Antibody Fv variants against the Clp protease adapter ClpS

The binder, an antibody Fv, covered a mostly helical surface of ClpS, the bacterial ATP-dependent Clp protease adapter protein. One helix offered a hydrophobic patch with polar edges. Another offered a run of polar and charged side chains, ending in neighbouring arginines and a loop glutamate.

Target sequence: MSGNNDRREDGSLLTRKRSKTRRPSRFKVLLHNDDFTSMEFVVAVLQQIFHMEGGRATQVMLQVHNTGIGVAGIYPHSIAETKVTQVLSAARRSEHPLQCSMEPE

Starting Fv: VH: QVQLVQSGAEVKKPGASVKVSCKASGYTFINHLVHWVRQAPGQGLEWMGRINPKKGTAKYAPRLQDRVTMTRDTSTSTVYMELSSLRSEDTAVYYCARLILFLLDYWGQGTTVTVSS VL: DVVMTQSPLSLPVTLGQPASISCKSSQSVLENKYVNLLNWFQQRPGQSPRRLIYEGSKRASGVPDRFSGSGSGTDFTLKISRVEAEDVGVYYCMQDLQESWTFGQGTRLEIK

This is the structural model for those sequences.
């Protein structure tokens, strides 16, 4: 019984409260800063994979650069996985070390 | 605006080498890979390789790796493709291309290389 | 070493009619169960290639919605719902899964 009881609904057992005892249905997709990926590439990722307009993409890129992390979007699980795969594949094919992860909203 | 401007047409004899240049402008040169693709007359597209201008490193198509060399000059924002031991089959239009991901492809105008005796 | 095979290689079409082009890869281009690294390019006479479709089914910016891509893994199709005169040219599929590109042989689309 650790802090990872997000699967309490799998056994149809106890629920002590309603809204926050299950795994979330939505996930943040996060870009991580590094010293080698160009700002131009991060903007392109945000525009082409996350469909941001140029000004918004620049703002999120600066957030990643300045604070170390930025939220690129929030999606259902399978869409978030697709977005992470798209970013990591694009970075690999462009020889950028850009990292991308997802976590519960 | 992004431009890729290639050197002019070349006529070569079999066994010679050719070096085609591709000068980039309108973007930060070292931040984007440059690919080379050729097209023989009436034929399809063949990828030759790509260069990372920041590192100066390249990856080549296996069919060509023994004869192709890609280099760059960061001071002039120019990439070069050199193909040695030319054969008549190397007669083609040679393109440089820069891609950011999937949607904003920029291609040079093409350089015709003719290999004939 | 991924071989891309297109069919047909020549495609005469009447204006306003649909067109369909097949592309098959020698191995799956589906990355991590989520993303097909498969592109379609158009080359009009005398022009450089232009990307139409990426990730198997997504239209590039500025591409008319009469172009659509479908398929996954090893089998892909490009469709043009109503062929227009400007669609004349050669169409190529291309994979970029393994940090190198390979193109299909091309399909020449002509108005008959």
């Amino acid at each position: 019984m650790s802090g990872n009881n997000d699967r309490r609904e799998d056994g149809s057992l106890l629920t002590r409260k309603r809204s926050k005892t299950r795994r979330p249905s939505r996930f943040k997709v996060l870009l991580h800063n590094d010293d080698f990926t160009s700002m131009e590439f991060v903007v392109a990722v945000l525009q082409q994979i996350f469909h941001m307009e140029g000004g918004r993409a620049t703002q999120v890129m600066l957030q990643v650069h300045n604070t170390g992390i930025g939220v690129a979007g929030i999606y259902p699980h399978s869409i978030a996985e697709t977005k992470v795969t798209q970013v990591l594949s694009a970075a690999r094919r462009s020889e950028h070390p850009l990292q991308c992860s997802m976590e519960p909203e | 605006q992004v431009q890729l401007v290639q050197s002019g047409a070349e006529v070569k004899k079999p066994g010679a080498s050719v070096k085609v240049s591709c000068k980039a402008s309108g973007y930060t040169f070292i931040n984007h890979l440059v690919h080379w693709v050729r097209q023989a007359p009436g034929q399809g597209l063949e990828w030759m390789g790509r260069i990372n201008p920041k590192k100066g490193t390249a990856k080549y198509a296996p069919r060509l790796q023994d004869r192709v060399t890609m280099t760059r000059d960061t001071s002039t924002s120019t990439v070069y493709m050199e193909l040695s031991s030319l054969r008549s089959e190397d007669t083609a239009v040679y393109y440089c291309a820069r891609l950011i991901l999937f949607l904003l492809d920029y291609w040079g105008q093409g350089t015709t290389v003719t290999v004939s005796s | 070493d991924v071989v891309m095979t297109q069919s047909p290689l020549s495609l005469p079409v009447t204006l306003g009619q649909p067109a369909s082009i097949s592309c098959k890869s020698s191995q799956s281009v589906l990355e991590n169960k989520y993303v097909n690294l498969l592109n379609w390019f158009q080359q009009r006479p005398g022009q450089s290639p232009r990307r139409l479709i990426y990730e198997g089914s997504k239209r590039a910016s500025g591409v008319p919605d009469r172009f659509s891509g479908s398929g996954s893994g090893t089998d892909f199709t490009l469709k043009i719902s109503r062929v227009e005169a400007e669609d004349v040219g050669v169409y190529y599929c291309m994979q970029d899964l393994q940090e190198s590109w390979t193109f299909g042989q091309g399909t020449r689309l002509e108005i008959k």

All structures, and all verdicts on whether a swap raised, lowered or preserved binding, were computed rather than measured. Residues were numbered sequentially along each chain, not by an antibody scheme. Each variant was made from the baseline, the best design up to that point, beginning with the starting Fv.

1. Heavy-chain K55N replaced a CDR-H2 lysine that only grazed target E95. The variant was predicted to bind comparably to the baseline and was not kept. The asparagine made no lasting contact, which suggested that a positive charge here contributed little.

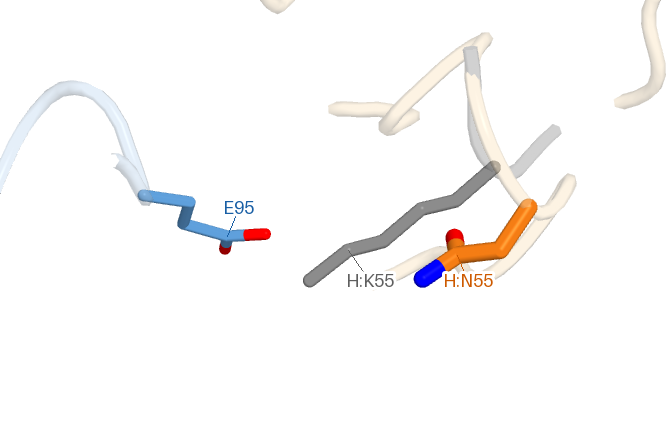
Heavy-chain K55N near target E95, with the old side chain gray, the new one orange and target residues blue. These views use one predicted model apiece and draw its polar contacts as dashes; only those that persist from model to model count as bonds in the text.

2. Light-chain E55S shortened a CDR-L2 glutamate that lay against target Q86 and hydrogen-bonded to it. Computed binding was far weaker, and the baseline stood. Serine had no stable contact, and the hydrogen bond from light-chain N32 to target T85 also disappeared. The side chain was probably too short to reach the helix.

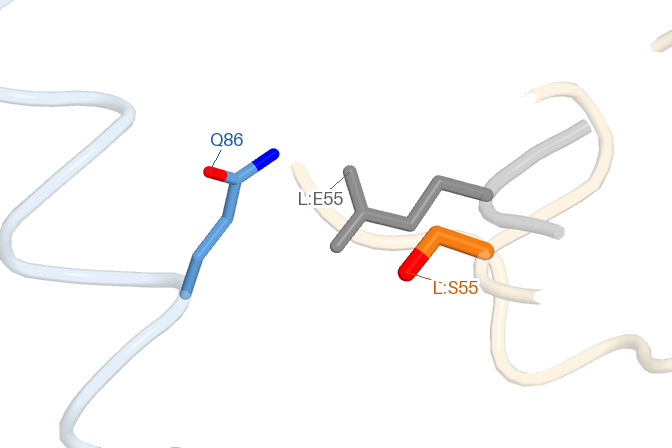
Light-chain E55S with target Q86.

3. Heavy-chain L101W enlarged a CDR-H3 leucine nestled among target F41, A44, V45, Q48 and A90. With tryptophan present, the binder's grip was expected to hold, so leucine stayed. The ring rested on target A90 and R93, while heavy-chain F102 took up target A44. This rearrangement may have offset the lost packing.

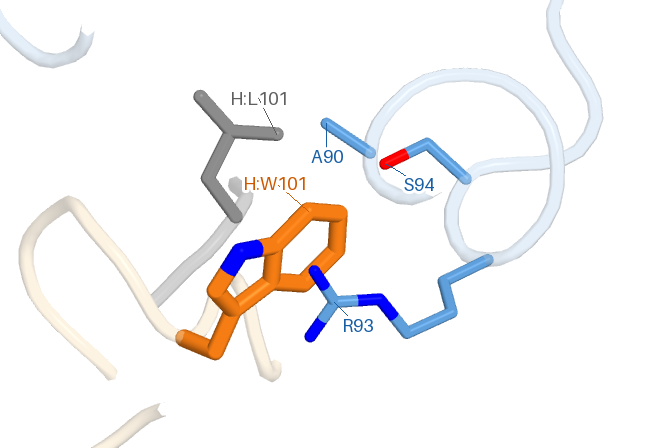
Heavy-chain L101W with target A90, R93 and S94, the old binder overlaid on the new pose.

4. Heavy-chain N52H changed a CDR-H2 asparagine that hydrogen-bonded to target E95. The variant was predicted to be a weaker binder than the baseline and was dropped. Histidine touched E95 without the hydrogen bond, probably because its ring could not place a donor where the amide had.

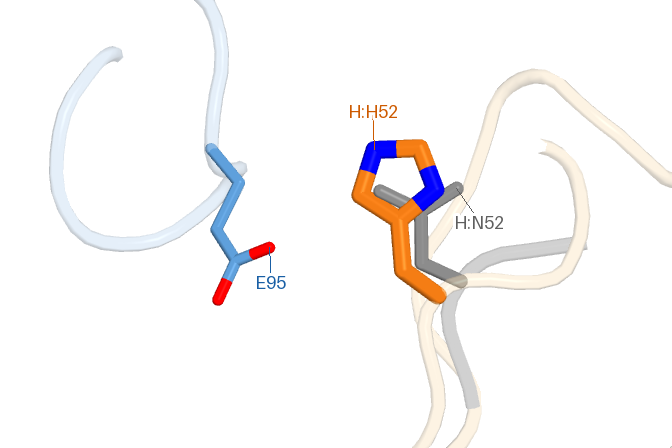
Heavy-chain N52H with target E95.

5. Light-chain E99M replaced a CDR-L3 glutamate that had no consistent contact with ClpS. The computation gave weaker binding, and the glutamate remained. Methionine lay against target R92 and R93, but light-chain N32 lost its hydrogen bond to target T85, and light-chain E55 its packing against target Q86. The glutamate may also have attracted the arginines from a distance, as a neutral side chain could not.

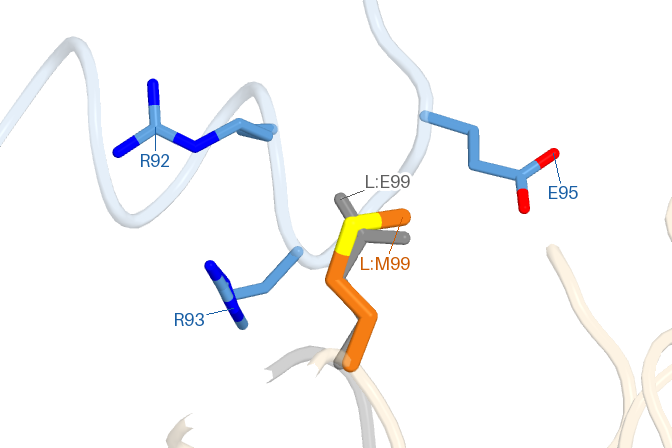
Light-chain E99M with target R92, R93 and E95.

6. Heavy-chain L33R put a charge in place of a CDR-H1 leucine that rested on target S94 and E95. With arginine present, the modelled hold loosened greatly, and the swap was discarded. Arginine formed a salt bridge with E95 and hydrogen-bonded to its backbone, but the pose shifted and heavy-chain L101 left target F41, A44 and V45. Fitting the longer side chain apparently cost more than the charge pair returned.

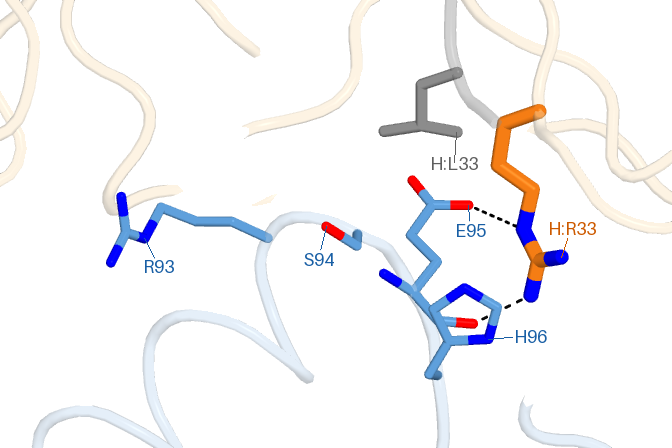
Heavy-chain L33R with target R93, S94, E95 and H96.

7. Light-chain D96E lengthened a CDR-L3 aspartate that packed against target R93 and formed a salt bridge with it. The variant was predicted to be comparable to the baseline, which stayed unchanged. Glutamate preserved these interactions, so the pairing seemed to tolerate either length of acid.

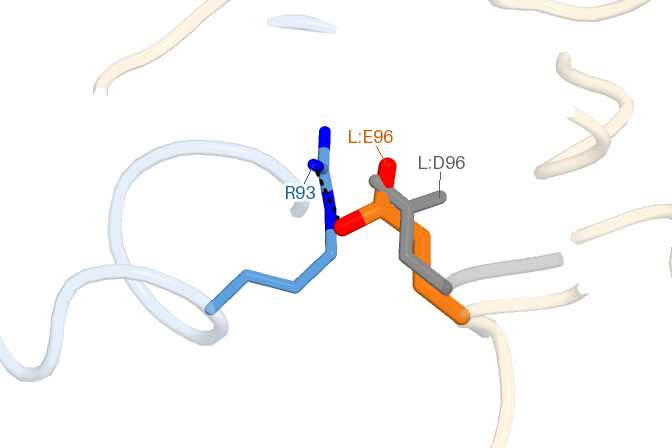
Light-chain D96E with target R93.

8. Light-chain Y54N removed a framework tyrosine that brushed target Q48. Computed binding was essentially unaltered, and the swap was not adopted. Asparagine found no steady partner. Elsewhere, heavy-chain L101 lost target F41, A44 and V45, while light-chain E55 gained a salt bridge to target R93. Such losses and gains may have cancelled.

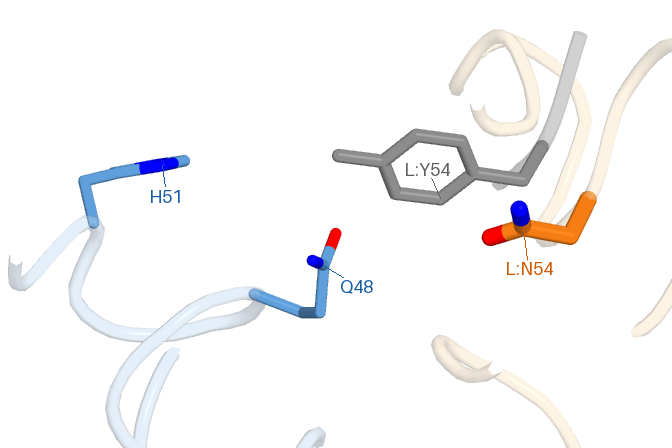
Light-chain Y54N with target Q48 and H51.

9. Light-chain Y34W enlarged a CDR-L1 tyrosine that lay across target E81, T82 and T85. With tryptophan there, the hold was expected to loosen sharply, so tyrosine stayed. The new ring retained only T85, and nearby light-chain N32 lost its hydrogen bond to that residue. The bulkier indole probably fitted this stretch of helix poorly.

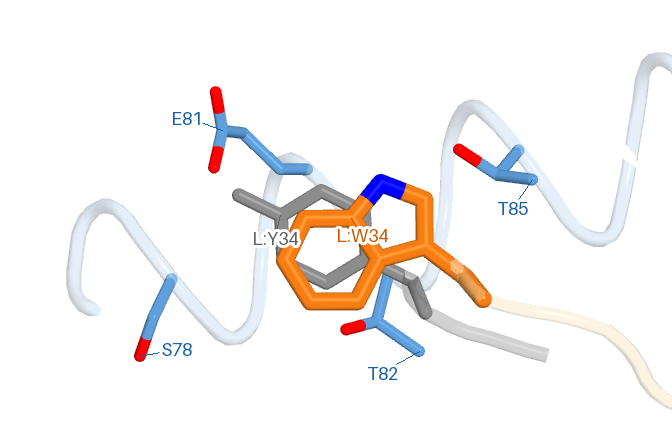
Light-chain Y34W with target S78, E81, T82 and T85.

10. Heavy-chain I100D replaced a CDR-H3 isoleucine whose backbone hydrogen-bonded to target Q48. The variant was predicted to be a stronger binder and became the baseline. Aspartate made no persistent contact, but its neighbours changed partners: heavy-chain L101 traded target F41, A44 and V45 for R93, and heavy-chain F102 reached target A90. The gain may have come from a reshaped loop or from added negative charge near the target's arginines, though the contacts did not settle this.

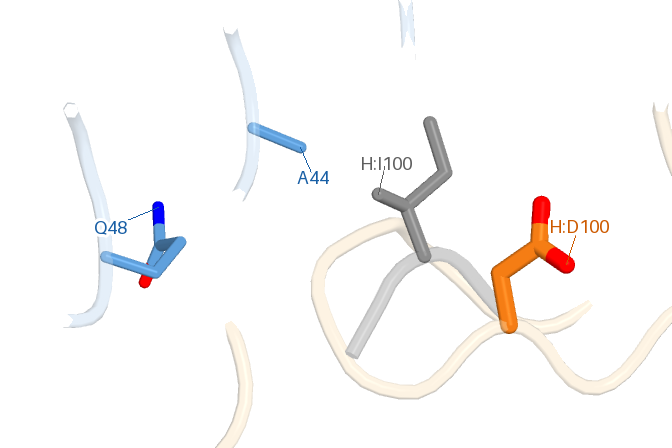
Heavy-chain I100D with target A44 and Q48.

11. Light-chain K58H changed a CDR-L2 lysine that skimmed target Q86. Computed binding was tighter, and the swap joined heavy-chain I100D in the baseline. Histidine was just as marginal at Q86, so its own contacts did not explain the result. In CDR-L1, light-chain E31 and N32 engaged target T85 and light-chain Y34 reached target S78, although hydrogen bonds to target S89 and E81 were lost. The benefit was probably indirect.

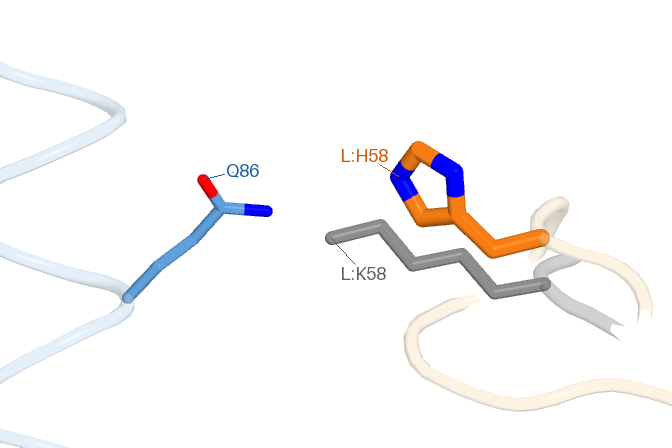
Light-chain K58H with target Q86.

12. Heavy-chain L103E put an acid in place of a CDR-H3 leucine that now leaned on target A44 and Q48. With glutamate present, the predicted grip held steady, and the swap was not kept. Glutamate still touched Q48 but gave up A44, suggesting that the leucine's hydrophobic packing was worth little overall.

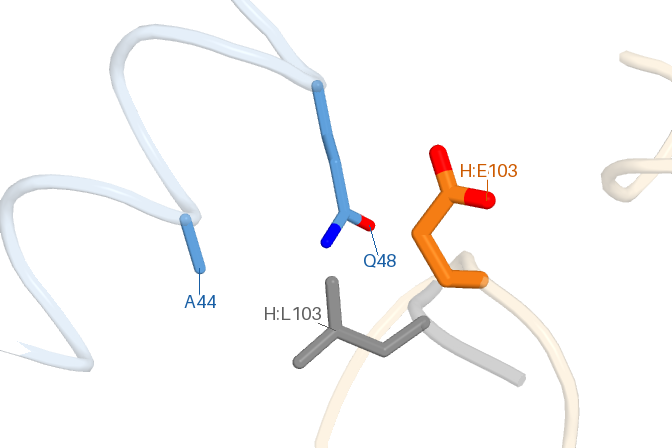
Heavy-chain L103E with target A44 and Q48.

13. Heavy-chain L103G removed the same leucine side chain from its place against target A44 and Q48. The variant was predicted to bind more strongly than the baseline and replaced it. Glycine only brushed target R93, but heavy-chain L99 settled against that arginine, and heavy-chain L101 gained target V45 and Q48. Less bulk or a freer backbone probably let the loop seat better, outweighing losses such as the hydrogen bond from heavy-chain H32 to target E40.

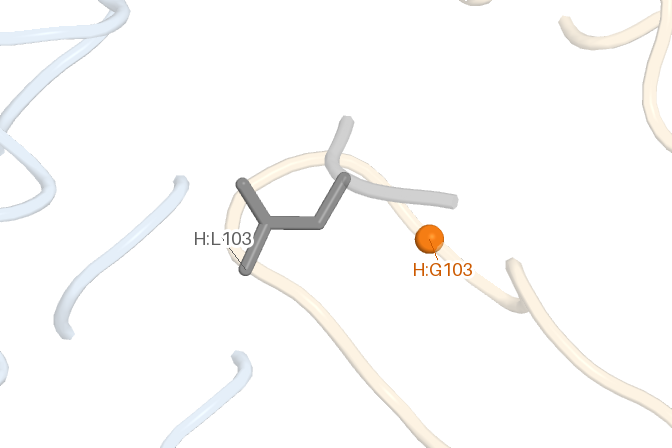
Heavy-chain L103G, the old binder overlaid on the new pose, with no target residue near enough to draw.

14. Heavy-chain N31K replaced a CDR-H1 asparagine that by now scarcely reached target E40. The computation showed about the same binding, and the baseline stood. Lysine packed against E40 and formed a salt bridge with it. Competition from water may have left that pair with little net value.

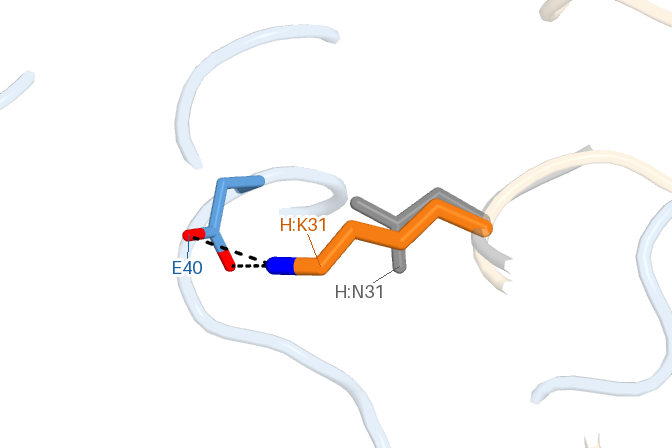
Heavy-chain N31K with target E40.

15. Heavy-chain R50G removed a CDR-H2 arginine that formed a salt bridge with target E95. With glycine present, the hold was expected to stay much the same, and the swap was not carried forward. Glycine made no replacement contact, so the bridge appeared dispensable, perhaps because heavy-chain L33 and N52 already engaged that glutamate.

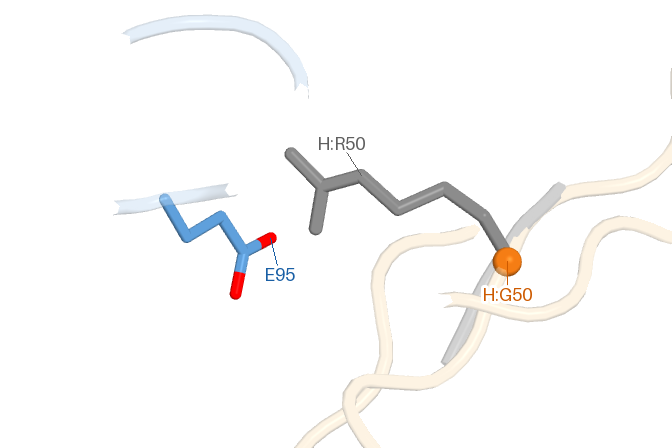
Heavy-chain R50G with target E95.

16. Light-chain D96E was repeated on the current baseline, where the aspartate retained its salt bridge to target R93 but no longer packed against it. Predicted binding was comparable, and aspartate stayed. Glutamate kept the bridge and restored the packing, which suggested that the extra surface contact added little.

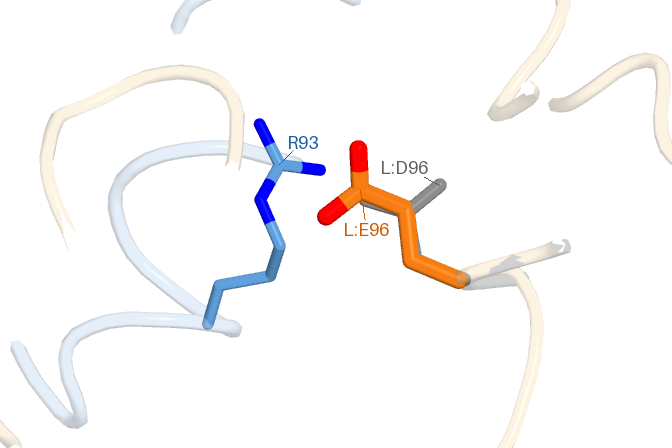
Light-chain D96E beside target R93.

17. Light-chain N32Y replaced a CDR-L1 asparagine that touched target T85 and hydrogen-bonded to it. Computed binding was effectively unchanged, and the swap was set aside. Tyrosine lay against T85 without the hydrogen bond, its broader surface possibly making up the difference.

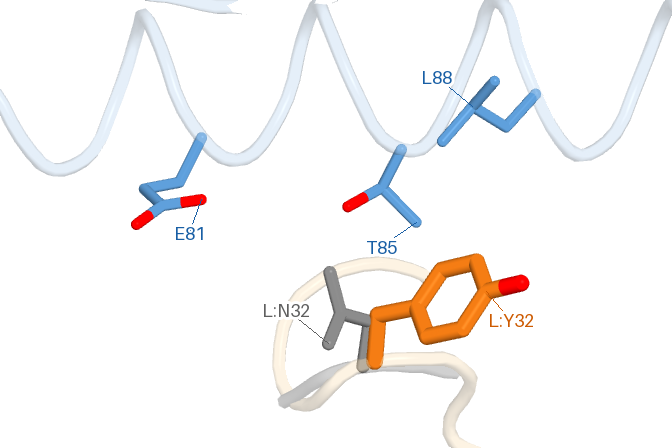
Light-chain N32Y with target E81, T85 and L88.

18. Light-chain E31L changed a CDR-L1 glutamate that rested on target T85 and formed a salt bridge with target R92. With leucine present, the modelled grip held, and the baseline was retained. Leucine kept only the T85 contact, implying that the bridge contributed little or that hydrophobic packing compensated.

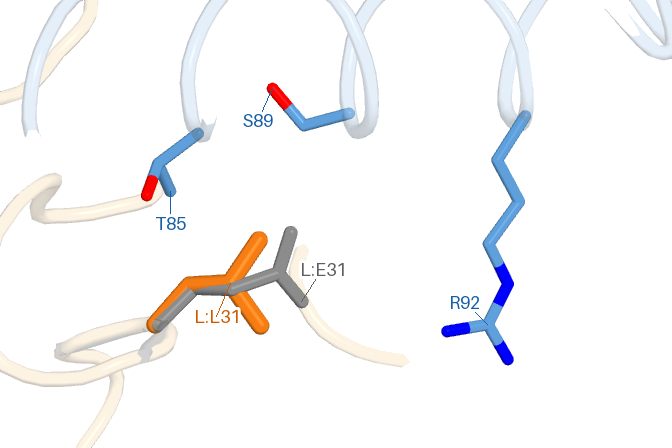
Light-chain E31L with target T85, S89 and R92.

The best design overall carried heavy-chain I100D and L103G with light-chain K58H. Its predicted binding was far better than that of the starting Fv, and its interface was modelled with confidence.

Final Fv: VH: QVQLVQSGAEVKKPGASVKVSCKASGYTFINHLVHWVRQAPGQGLEWMGRINPKKGTAKYAPRLQDRVTMTRDTSTSTVYMELSSLRSEDTAVYYCARLDLFGLDYWGQGTTVTVSS VL: DVVMTQSPLSLPVTLGQPASISCKSSQSVLENKYVNLLNWFQQRPGQSPRRLIYEGSHRASGVPDRFSGSGSGTDFTLKISRVEAEDVGVYYCMQDLQESWTFGQGTRLEIK

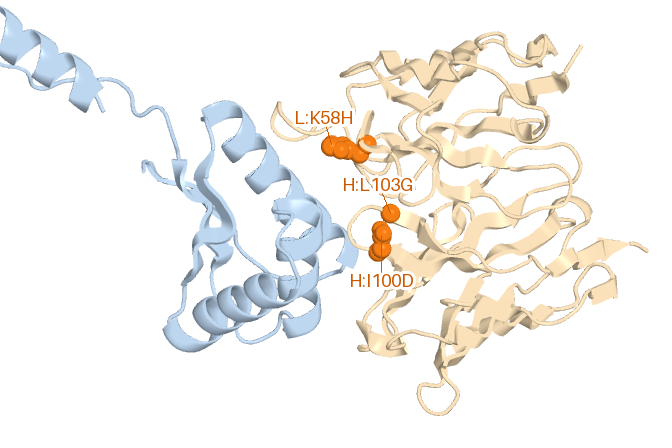
The whole final complex, with the target pale blue, the binder pale orange and the side chains that differ from the start as orange spheres.

Along the polar helix of ClpS, the predictions favored tyrosine at light-chain 34, against target S78, E81 and T82, and a glutamate at light-chain 55, long enough to reach target Q86. Near target R92 and R93, they accepted either acid at light-chain 96 and preferred glutamate to methionine at light-chain 99. Around target S94 and E95, they favored a compact, hydrophobic leucine at heavy-chain 33 and a hydrogen-bonding asparagine at heavy-chain 52.

In the final model, heavy-chain L101 covered the hydrophobic patch of target F41, A44, V45, I49 and A90, with heavy-chain F102 alongside on target Q48 and I49. The predicted gains came from residues with little contact of their own: aspartate at heavy-chain 100 and glycine at heavy-chain 103, flanking that hydrophobic pair, and histidine at light-chain 58.

The predictions weighed most heavily against serine at light-chain 55, tryptophan at light-chain 34 and arginine at heavy-chain 33, and also against histidine at heavy-chain 52. They favored fit over additional salt bridges, since adding one to target E40, or removing one from target R92 or E95, left computed binding about where it was.